Target, alginate lyase: MNFIVIVRNSEECEMALEMRESCERCAVSLTADGPASICSFECTFCPDCTAAMASACPNCGGELVVRPRRKVA

Starting antibody Fv: VH: QVQLVQSGAEVKKPGASVKVSCKASGYTFTDYLMHWVRQAPGQGLEWMGYINPKHGITKYNEKFKGKATMTSDTSASTAYMELSSLRSDDTAVYYCARDAPISPFIMDYWGQGTTVTVSS VL: DIVMTQSPSTLSASVGDRVTITCKASQSIKKRLAWYQQKPGKAPKLLISDASNLESGVPSRFSGSGSGTEFTLTISSLQPDDFATYFCQQALRLPLTFGQGTKLEIK

Predicted starting complex, target first:
């Protein structure tokens, strides 16, 4: 008698960071595994623009923090 | 002291092209976006686009795609805007303006303007 | 595109008057608004960034307020140097857009 093991596909977080593909100030390309910064509303900026803006989001006024890098498949 | 000095006035016939220059001094040219803004006679201001001189990346107002071409020469700290296939309604003053890095997309220093007149 | 609408289009006032110019956005621009002053034959000059931040060297009689869709520029006591055209500009979304301008004239 065979056991049928039902494996549920789980473990994707239902809410994922939006990995925006260009800097919202200067339009330079951003990769999901490359450096970028985000605010709490996920406005996304390259490192040079983040430094130029003193790590403050121009749209919400909140901090810009390093965006976690996404491992690409 | 930041300064943007533009090339002189131009009188052109319809169908010609013109290239306006904007020489920057008093700051690191590649660290700041450069905007171009036009003002038709007696009219308001229209944003035309910007160039990121560090990377050569441009963003255009859709209205001016195919009309305007923005370039820069980083060794000369100079931004350029070329207008092609000139028409009489291209008559305007054209400004270069520096992006304010702490307040992006706000223009903190402006060139003196370049008058382009298109007449037959 | 975000439409910026200024009022009034023309304002007549005397030296010493308090004046207010308004700017409305067709959708929320948060605080991403600039005010510029332009005198005839001259380039615009930045007065105020991000709705209320006075630029260095701009006299303290100028102030800005507002957020979302409604913004004001106030001059508390007009001086002769203040007769000019004033433009608002939204900085939230491309294409960047300006109000049509408010011409401030001597009465």
């Amino acid at each position: 008698m065979n056991f049928i093991v039902i494996v549920r596909n789980s473990e994707e977080c239902e809410m994922a960071l939006e990995m925006r593909e260009s800097c919202e100030r200067c339009a330079v390309s951003l990769t999901a595994d490359g450096p970028a910064s985000i605010c709490s509303f996920e406005c996304t900026f390259c490192p040079d623009c983040t430094a130029a803006m003193a790590s403050a989001c121009p749209n919400c006024g909140g901090e810009l923090v390093v965006r976690p890098r996404r491992k690409v498949a | 002291q930041v300064q943007l000095v533009q090339s002189g006035a131009e009188v052109k016939k319809p169908g010609a092209s013109v290239k306006v220059s904007c020489k920057a001094s008093g700051y690191t040219f590649t660290d700041y976006l450069m905007h171009w803004v036009r003002q038709a006679p007696g009219q308001g201001l229209e944003w035309m686009g910007y160039i990121n001189p560090k990377h050569g990346i441009t963003k255009y107002n859709e209205k001016f795609k195919g009309k305007a071409t923005m370039t820069s020469d980083t060794s000369a700290s100079t931004a350029y805007m070329e207008l092609s296939s000139l028409r009489s309604d291209d008559t305007a003053v054209y400004y270069c303006a520096r992006d304010a890095p702490i307040s992006p997309f706000i223009m903190d220093y402006w060139g003196q303007g370049t008058t382009v007149t298109v007449s037959s | 595109d975000i439409v910026m609408t200024q009022s009034p289009s023309t304002l007549s006032a005397s030296v010493g008057d308090r004046v207010t110019i308004t700017c409305k956005a067709s959708q929320s621009i948060k605080k991403r608004l600039a005010w510029y002053q332009q005198k005839p034959g001259k380039a615009p000059k930045l007065l105020i960034s991000d709705a209320s931040n006075l630029e260095s060297g701009v006299p303290s009689r100028f102030s800005g307020s507002g957020s979302g869709t409604e913004f004001t520029l106030t001059i508390s006591s007009l001086q002769p140097d203040d007769f000019a055209t004033y433009f608002c500009q939204q900085a939230l979304r491309l294409p960047l857009t300006f109000g049509q301008g408010t011409k401030l004239e001597i009465k």

The site consisted mainly of target loop residues R20, C23 to V28, F41 and P58 to C60, together with E42 and C43 in a strand and the helical residues D48 and M53. Initially, the heavy chain covered target R25 to V28 and reached D48, M53 and P58, while the light chain lay against target P58 and N59. Numbering is sequential along each chain. All structures and outcomes described here were predicted by computation, and none was measured in an experiment. Each step was compared with the template, meaning the best design up to that point.

Step 1 combined heavy-chain L33N and I57A with light-chain K30F and L94N, and gave a large predicted gain. Heavy-chain N33 replaced packing against target R25 and C26 with a hydrogen bond to the R25 backbone, while heavy-chain A57 kept target A27 but released V28. Light-chain F30 extended the lysine's contact with target N59 to F41 and C60, a plausible fit for an aromatic ring. Light-chain position 94 had no stable partner before or after. The gain could not be apportioned, and all four substitutions entered the template.

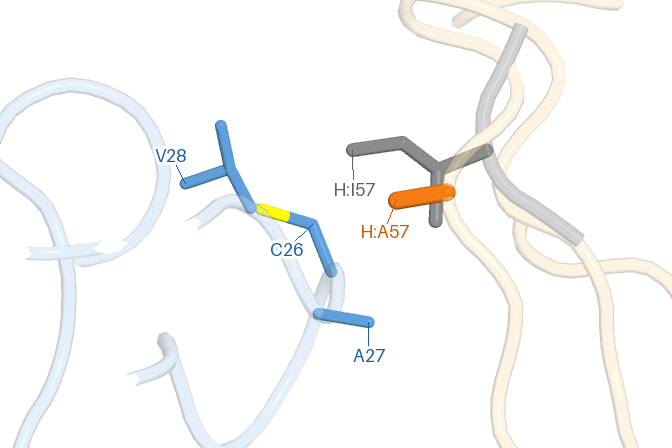
Heavy-chain I57A beside target C26, A27 and V28, with the old side chain gray, the new one orange and target residues blue. In every panel, a dashed line is a polar contact in that particular model; the text follows the consensus of the predictions, so the two can differ.

In step 2, heavy-chain G56D and F105H with light-chain L92F ranked higher and were carried forward. Heavy-chain F105 had rested against target E24 and R25. Histidine retained the R25 packing and hydrogen-bonded to the E24 backbone, suggesting that a polar ring suited this loop. Light-chain F92 met target N59 as leucine had, and heavy-chain position 56 remained without a lasting contact.

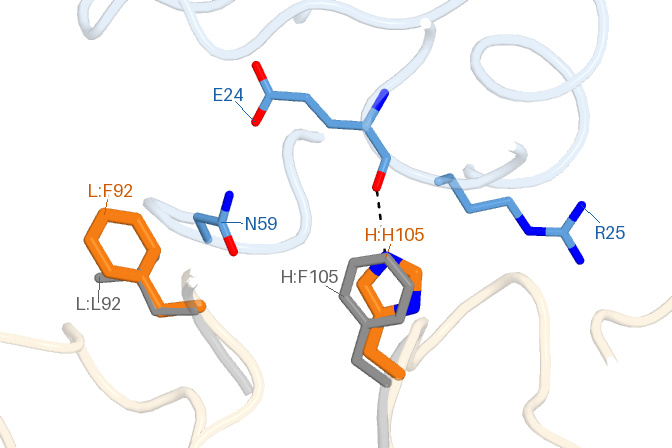
Heavy-chain F105H and light-chain L92F with target E24, R25 and N59.

Step 3 introduced heavy-chain N33I, A57V and S103Q with light-chain F30M, and the modelled interface deteriorated. Heavy-chain I33 touched target C26, but its hydrocarbon side chain could not keep the hydrogen bond to the R25 backbone, a possible cause of the loss. Heavy-chain V57 and light-chain M30 kept their predecessors' partners, and heavy-chain position 103 still had none. The template was retained.

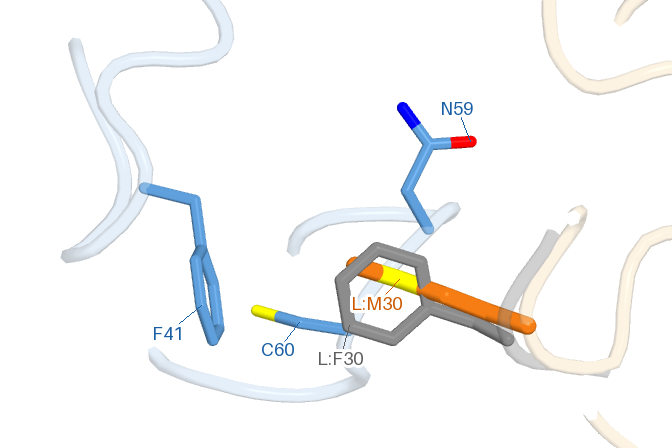
Light-chain F30M with target F41, N59 and C60.

Heavy-chain Y50M and A57I with light-chain R32I, in step 4, ranked far lower and were discarded. In the template, heavy-chain Y50 hydrogen-bonded to the backbone of target R25 and A27, and light-chain R32 to the target P58 backbone and to N59. Removing these polar groups may have loosened both chains, although the variant could not be placed reliably enough to read its contacts.

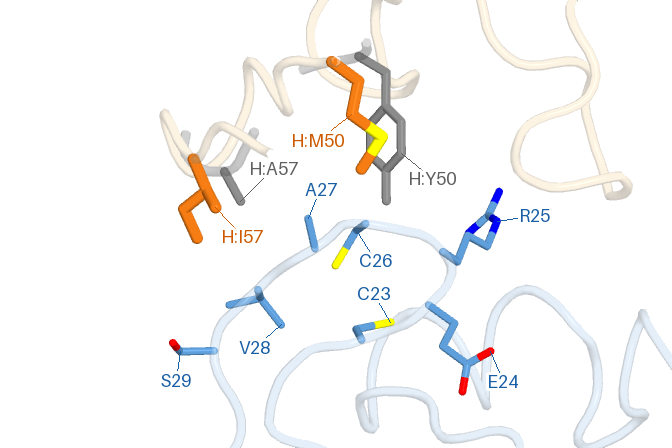
Heavy-chain Y50M and A57I with target C23 to S29.

Step 5, comprising heavy-chain Y50L and N52R with light-chain R32L, produced a large predicted loss. Leucine could supply none of the side-chain hydrogen bonds of heavy-chain Y50 or light-chain R32, and arginine put a long, charged group where heavy-chain N52 had sat against target C26. No dependable binding geometry emerged to test these explanations, and the template stood.

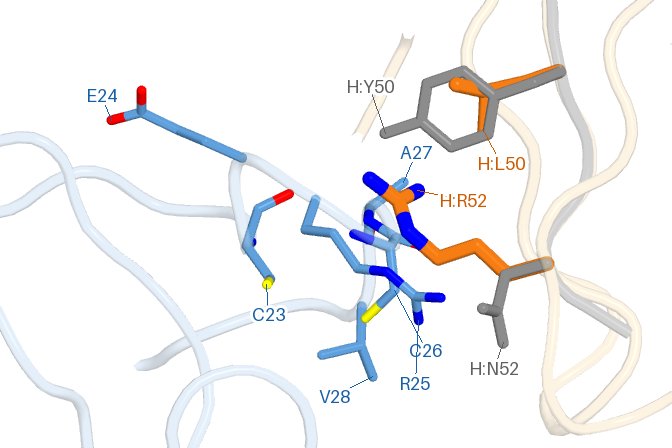
Heavy-chain Y50L and N52R, superimposed on the template's pose, with target C23 to V28.

With heavy-chain Y32L and D99E and light-chain P95T in step 6, the modelled interface improved. Heavy-chain D99 had formed a salt bridge with target R25 in the starting design but no longer held it in the template. Glutamate restored the bridge, presumably through the reach of its extra methylene. The backbones of heavy-chain A100 and P101 also gained hydrogen bonds to target R25, while that of heavy-chain D31 lost its own. The other two substituted positions made no stable target contact before or after, though indirect effects remained possible. All three substitutions were kept.

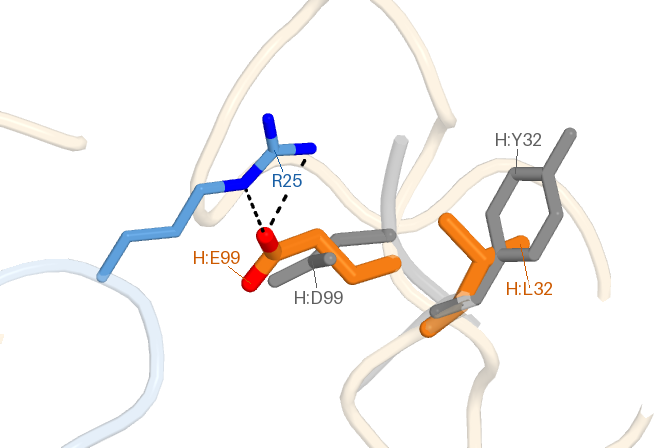
Heavy-chain D99E and Y32L with target R25.

Step 7 restored three starting residues through heavy-chain A57I and light-chain F30K and F92L, and was expected to hurt considerably. Light-chain K30 kept target N59 but gave up F41 and C60, whereas light-chain L92 still met N59. Heavy-chain I57 regained target V28, which evidently did not compensate. The result was consistent with a role for the aromatic packing at light-chain position 30, and the reversions were dropped.

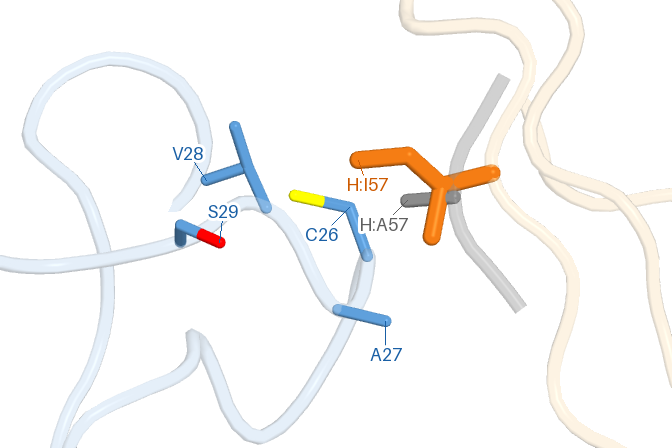
Heavy-chain A57I with target C26 to S29.

In step 8, heavy-chain N33F and P104V with light-chain N94L ranked far below the template. Heavy-chain F33 lay against target R25 and C26 without asparagine's hydrogen bond to the backbone. Light-chain N94 had by now come to rest against target E24, and leucine lost that contact. Heavy-chain V104 preserved proline's packing with target R25 and P58, so the two asparagine replacements seemed the likelier causes.

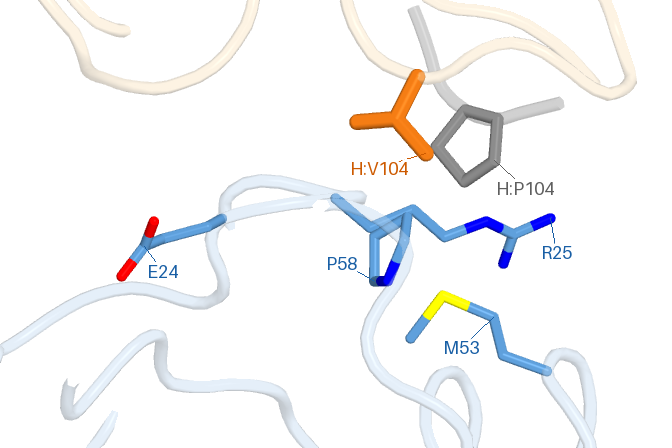
Heavy-chain P104V with target E24, R25, M53 and P58.

Step 9 paired heavy-chain K54R and E99K with light-chain F30H and N94Q, and the modelled interface deteriorated sharply. Heavy-chain E99K placed a positive charge where an acid had paired with target R25, making repulsion a reasonable inference. The other substitutions altered the partners of target D48, the F41 patch and E24. The variant's position on the target was too uncertain to define new contacts, and none of the substitutions was adopted.

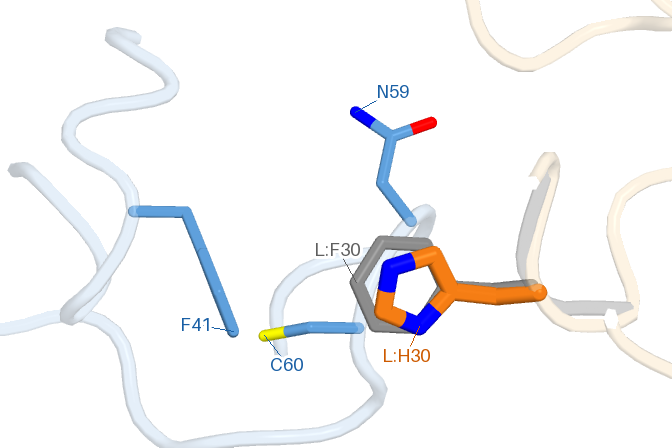
Light-chain F30H, superimposed on the template's pose, with target F41, N59 and C60.

Heavy-chain A57T, P101I and P104V, in step 10, left the ranking essentially unchanged. Threonine kept alanine's contact with target A27, reached V28 and hydrogen-bonded to the C26 backbone, while valine retained target R25 and P58. Heavy-chain I101 lost the backbone hydrogen bond to target R25, and the salt bridges of heavy-chain K54 and E99 also disappeared. Gains and losses may have balanced, and the template was not replaced.

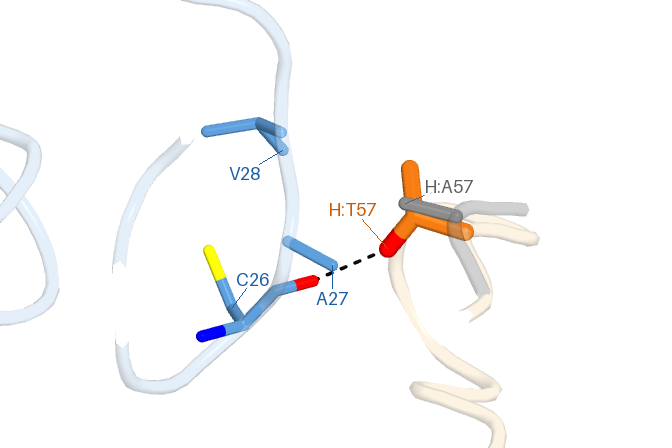
Heavy-chain A57T with target C26, A27 and V28.

Step 11 made heavy-chain N33I and H105G with light-chain N94L, for a large predicted loss. The replaced heavy-chain side chains had hydrogen-bonded to the backbone of target R25 and E24, respectively, and light-chain N94 had leaned on E24. Isoleucine, glycine and leucine offered no polar side-chain groups to this stretch, which may explain why no credible arrangement of the complex was found. The set was rejected.

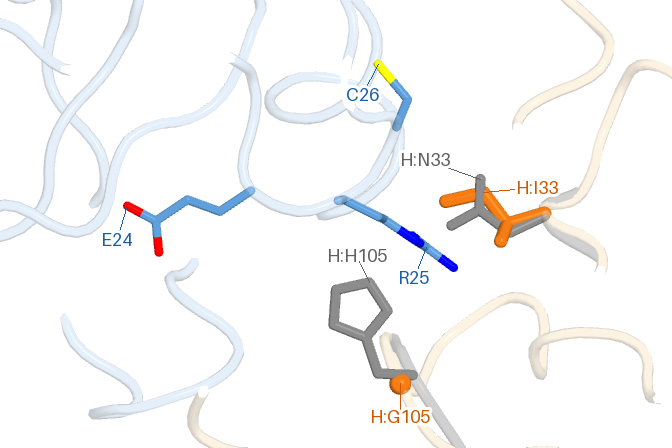
Heavy-chain N33I and H105G, superimposed on the template's pose, with target E24, R25 and C26.

Heavy-chain N33W, A57F and T58V made up step 12 and were expected to hurt severely. Large rings replaced the asparagine bonded to the target R25 backbone and the alanine beside target A27, a residue that heavy-chain T58 had only grazed. Crowding and the missing hydrogen bond were plausible causes, but the variant had no trustworthy placement to confirm either. The template remained in use.

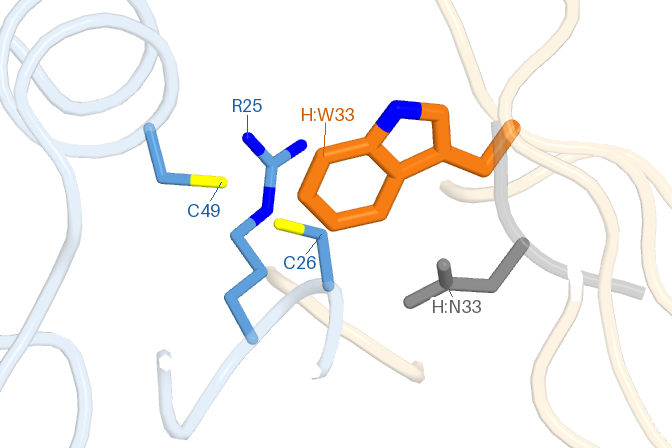
Heavy-chain N33W with target R25, C26 and C49.

In step 13, heavy-chain N52S and P101A with light-chain R93Y ranked lower and were not kept. Although close to the like-charged target R20, light-chain R93 had formed a salt bridge with target E24, packed against C43 and hydrogen-bonded through its backbone to N59. Tyrosine maintained none of this. Heavy-chain S52 and A101 preserved the contacts with target C26 and R25, respectively, pointing to the missing arginine as the more probable cause.

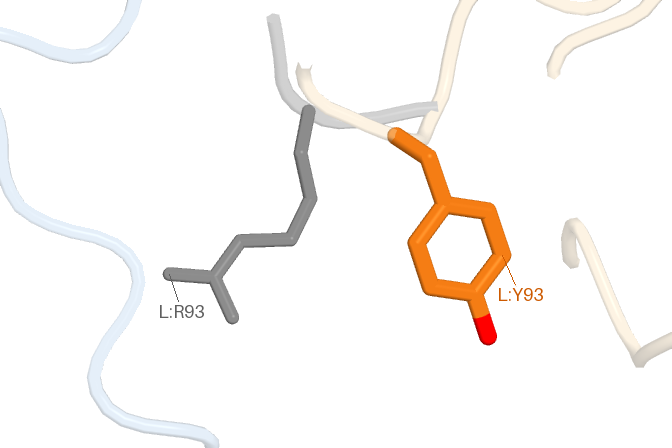
Light-chain R93Y, with the template binder superimposed on the variant's pose.

Step 14 brought together heavy-chain A57V and E99D with light-chain F30K, and the result was a predicted loss. The shorter heavy-chain D99 no longer engaged target R25, and the backbone hydrogen bonds of heavy-chain A100 and P101 to that arginine vanished too, suggesting that reach mattered as well as charge. Light-chain K30 touched target C60 but not F41 or N59, while heavy-chain V57 added target V28. The template was left as it was.

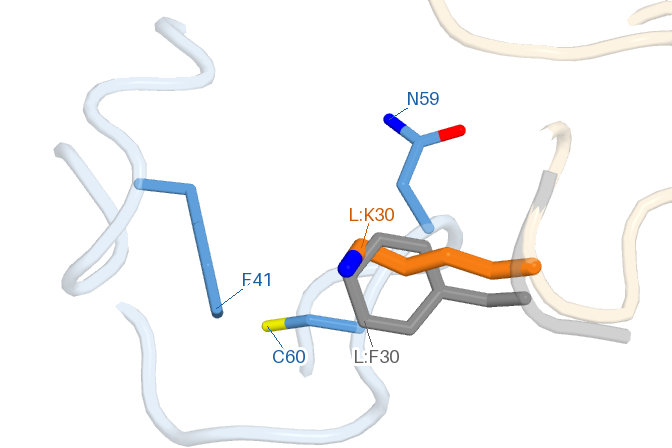
Light-chain F30K with target F41, N59 and C60.

Under heavy-chain H105Y and light-chain F30Y, R32K and R93P in step 15, the modelled interface deteriorated greatly. Light-chain P93 merely rested on target N59, without arginine's salt bridge to E24 or contact with C43, and light-chain Y30 lost target N59. Light-chain K32 reproduced the earlier contacts, and heavy-chain Y105 hydrogen-bonded to the backbone of target R25 as well as E24. The proline was thus a likely contributor, though not an isolated one, and the set was discarded.

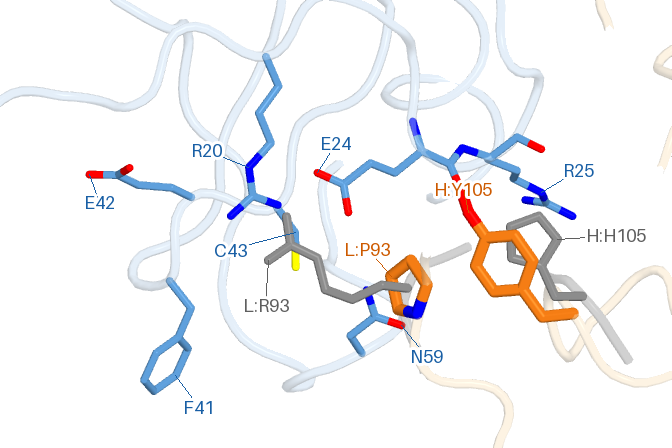
Light-chain R93P and heavy-chain H105Y with target R20, E24, R25, F41 to C43 and N59.

Step 16, consisting of heavy-chain A100W with light-chain R32W and R93M, ranked far lower. It removed the light-chain arginines that had hydrogen-bonded to the target P58 backbone and paired with target E24. It also added bulk at heavy-chain position 100, whose backbone had engaged target R25. Any of these could have disturbed the fit, but the complex was too poorly defined to tell, and nothing was carried forward.

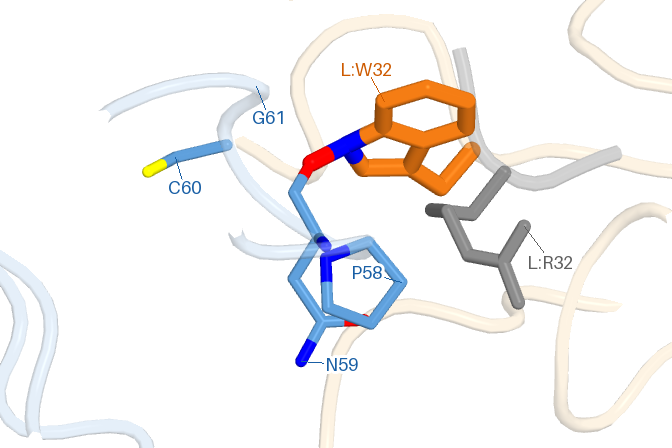
Light-chain R32W with target P58 to G61.

In step 17, heavy-chain K54R and P104V with light-chain N94L gave a large predicted loss. Heavy-chain R54 kept lysine's charge but not its salt bridge to target D48, and light-chain L94 lost target E24. Heavy-chain V104 still met target R25 and P58, although heavy-chain E99 and A100 released R25. Because step 10 had tolerated the same valine and the loss of both salt bridges, light-chain N94L was a plausible contributor, but the contacts did not settle the cause.

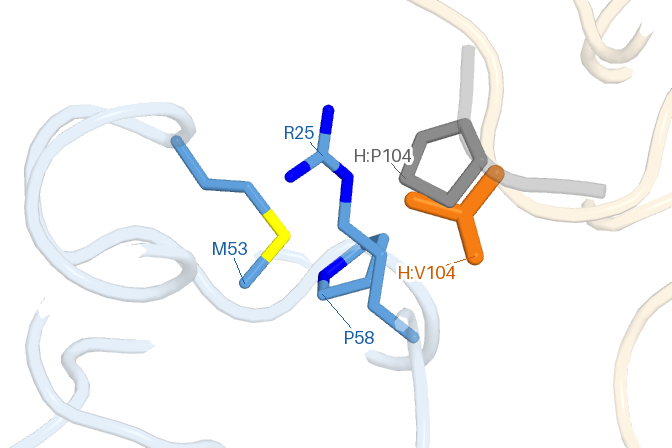
Heavy-chain P104V with target R25, M53 and P58.

The best design overall was the template from step 6, which ranked far higher than the start and had a confidently predicted interface. It carried heavy-chain Y32L, L33N, G56D, I57A, D99E and F105H, and light-chain K30F, L92F, L94N and P95T.

Final antibody Fv: VH: QVQLVQSGAEVKKPGASVKVSCKASGYTFTDLNMHWVRQAPGQGLEWMGYINPKHDATKYNEKFKGKATMTSDTSASTAYMELSSLRSDDTAVYYCAREAPISPHIMDYWGQGTTVTVSS VL: DIVMTQSPSTLSASVGDRVTITCKASQSIFKRLAWYQQKPGKAPKLLISDASNLESGVPSRFSGSGSGTEFTLTISSLQPDDFATYFCQQAFRNTLTFGQGTKLEIK

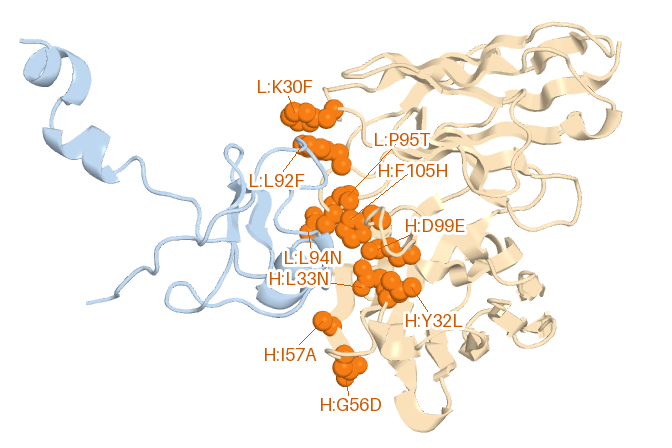
The final complex, with the target pale blue, the binder pale orange and side chains differing from the start as orange spheres.

Taken together, the predictions favored a binder that surrounded target E24 and R25 with polar groups, although substitutions always came in sets and each positional preference was an inference. On the heavy chain, this meant hydrogen-bonding side chains at N33, Y50 and H105 for the target backbone, and an acid as long as E99 for the R25 side chain. Alanine suited heavy-chain position 57 beside target A27, with threonine tolerated. On the light chain, the predictions favored phenylalanine at position 30 against target F41, N59 and C60, a hydrogen-bond donor such as R32 for the target P58 backbone, and the basic R93 and small, polar N94 beside target E24.

The predictions disfavored sets that put hydrophobic residues at heavy-chain positions 33 or 50, larger hydrophobic residues at heavy-chain position 57, or a shorter acid or positive charge at heavy-chain position 99. They likewise disfavored sets that replaced light-chain F30, R32, R93 or N94. Across this site, giving up a hydrogen bond to the target backbone for nonpolar bulk was generally expected to hurt.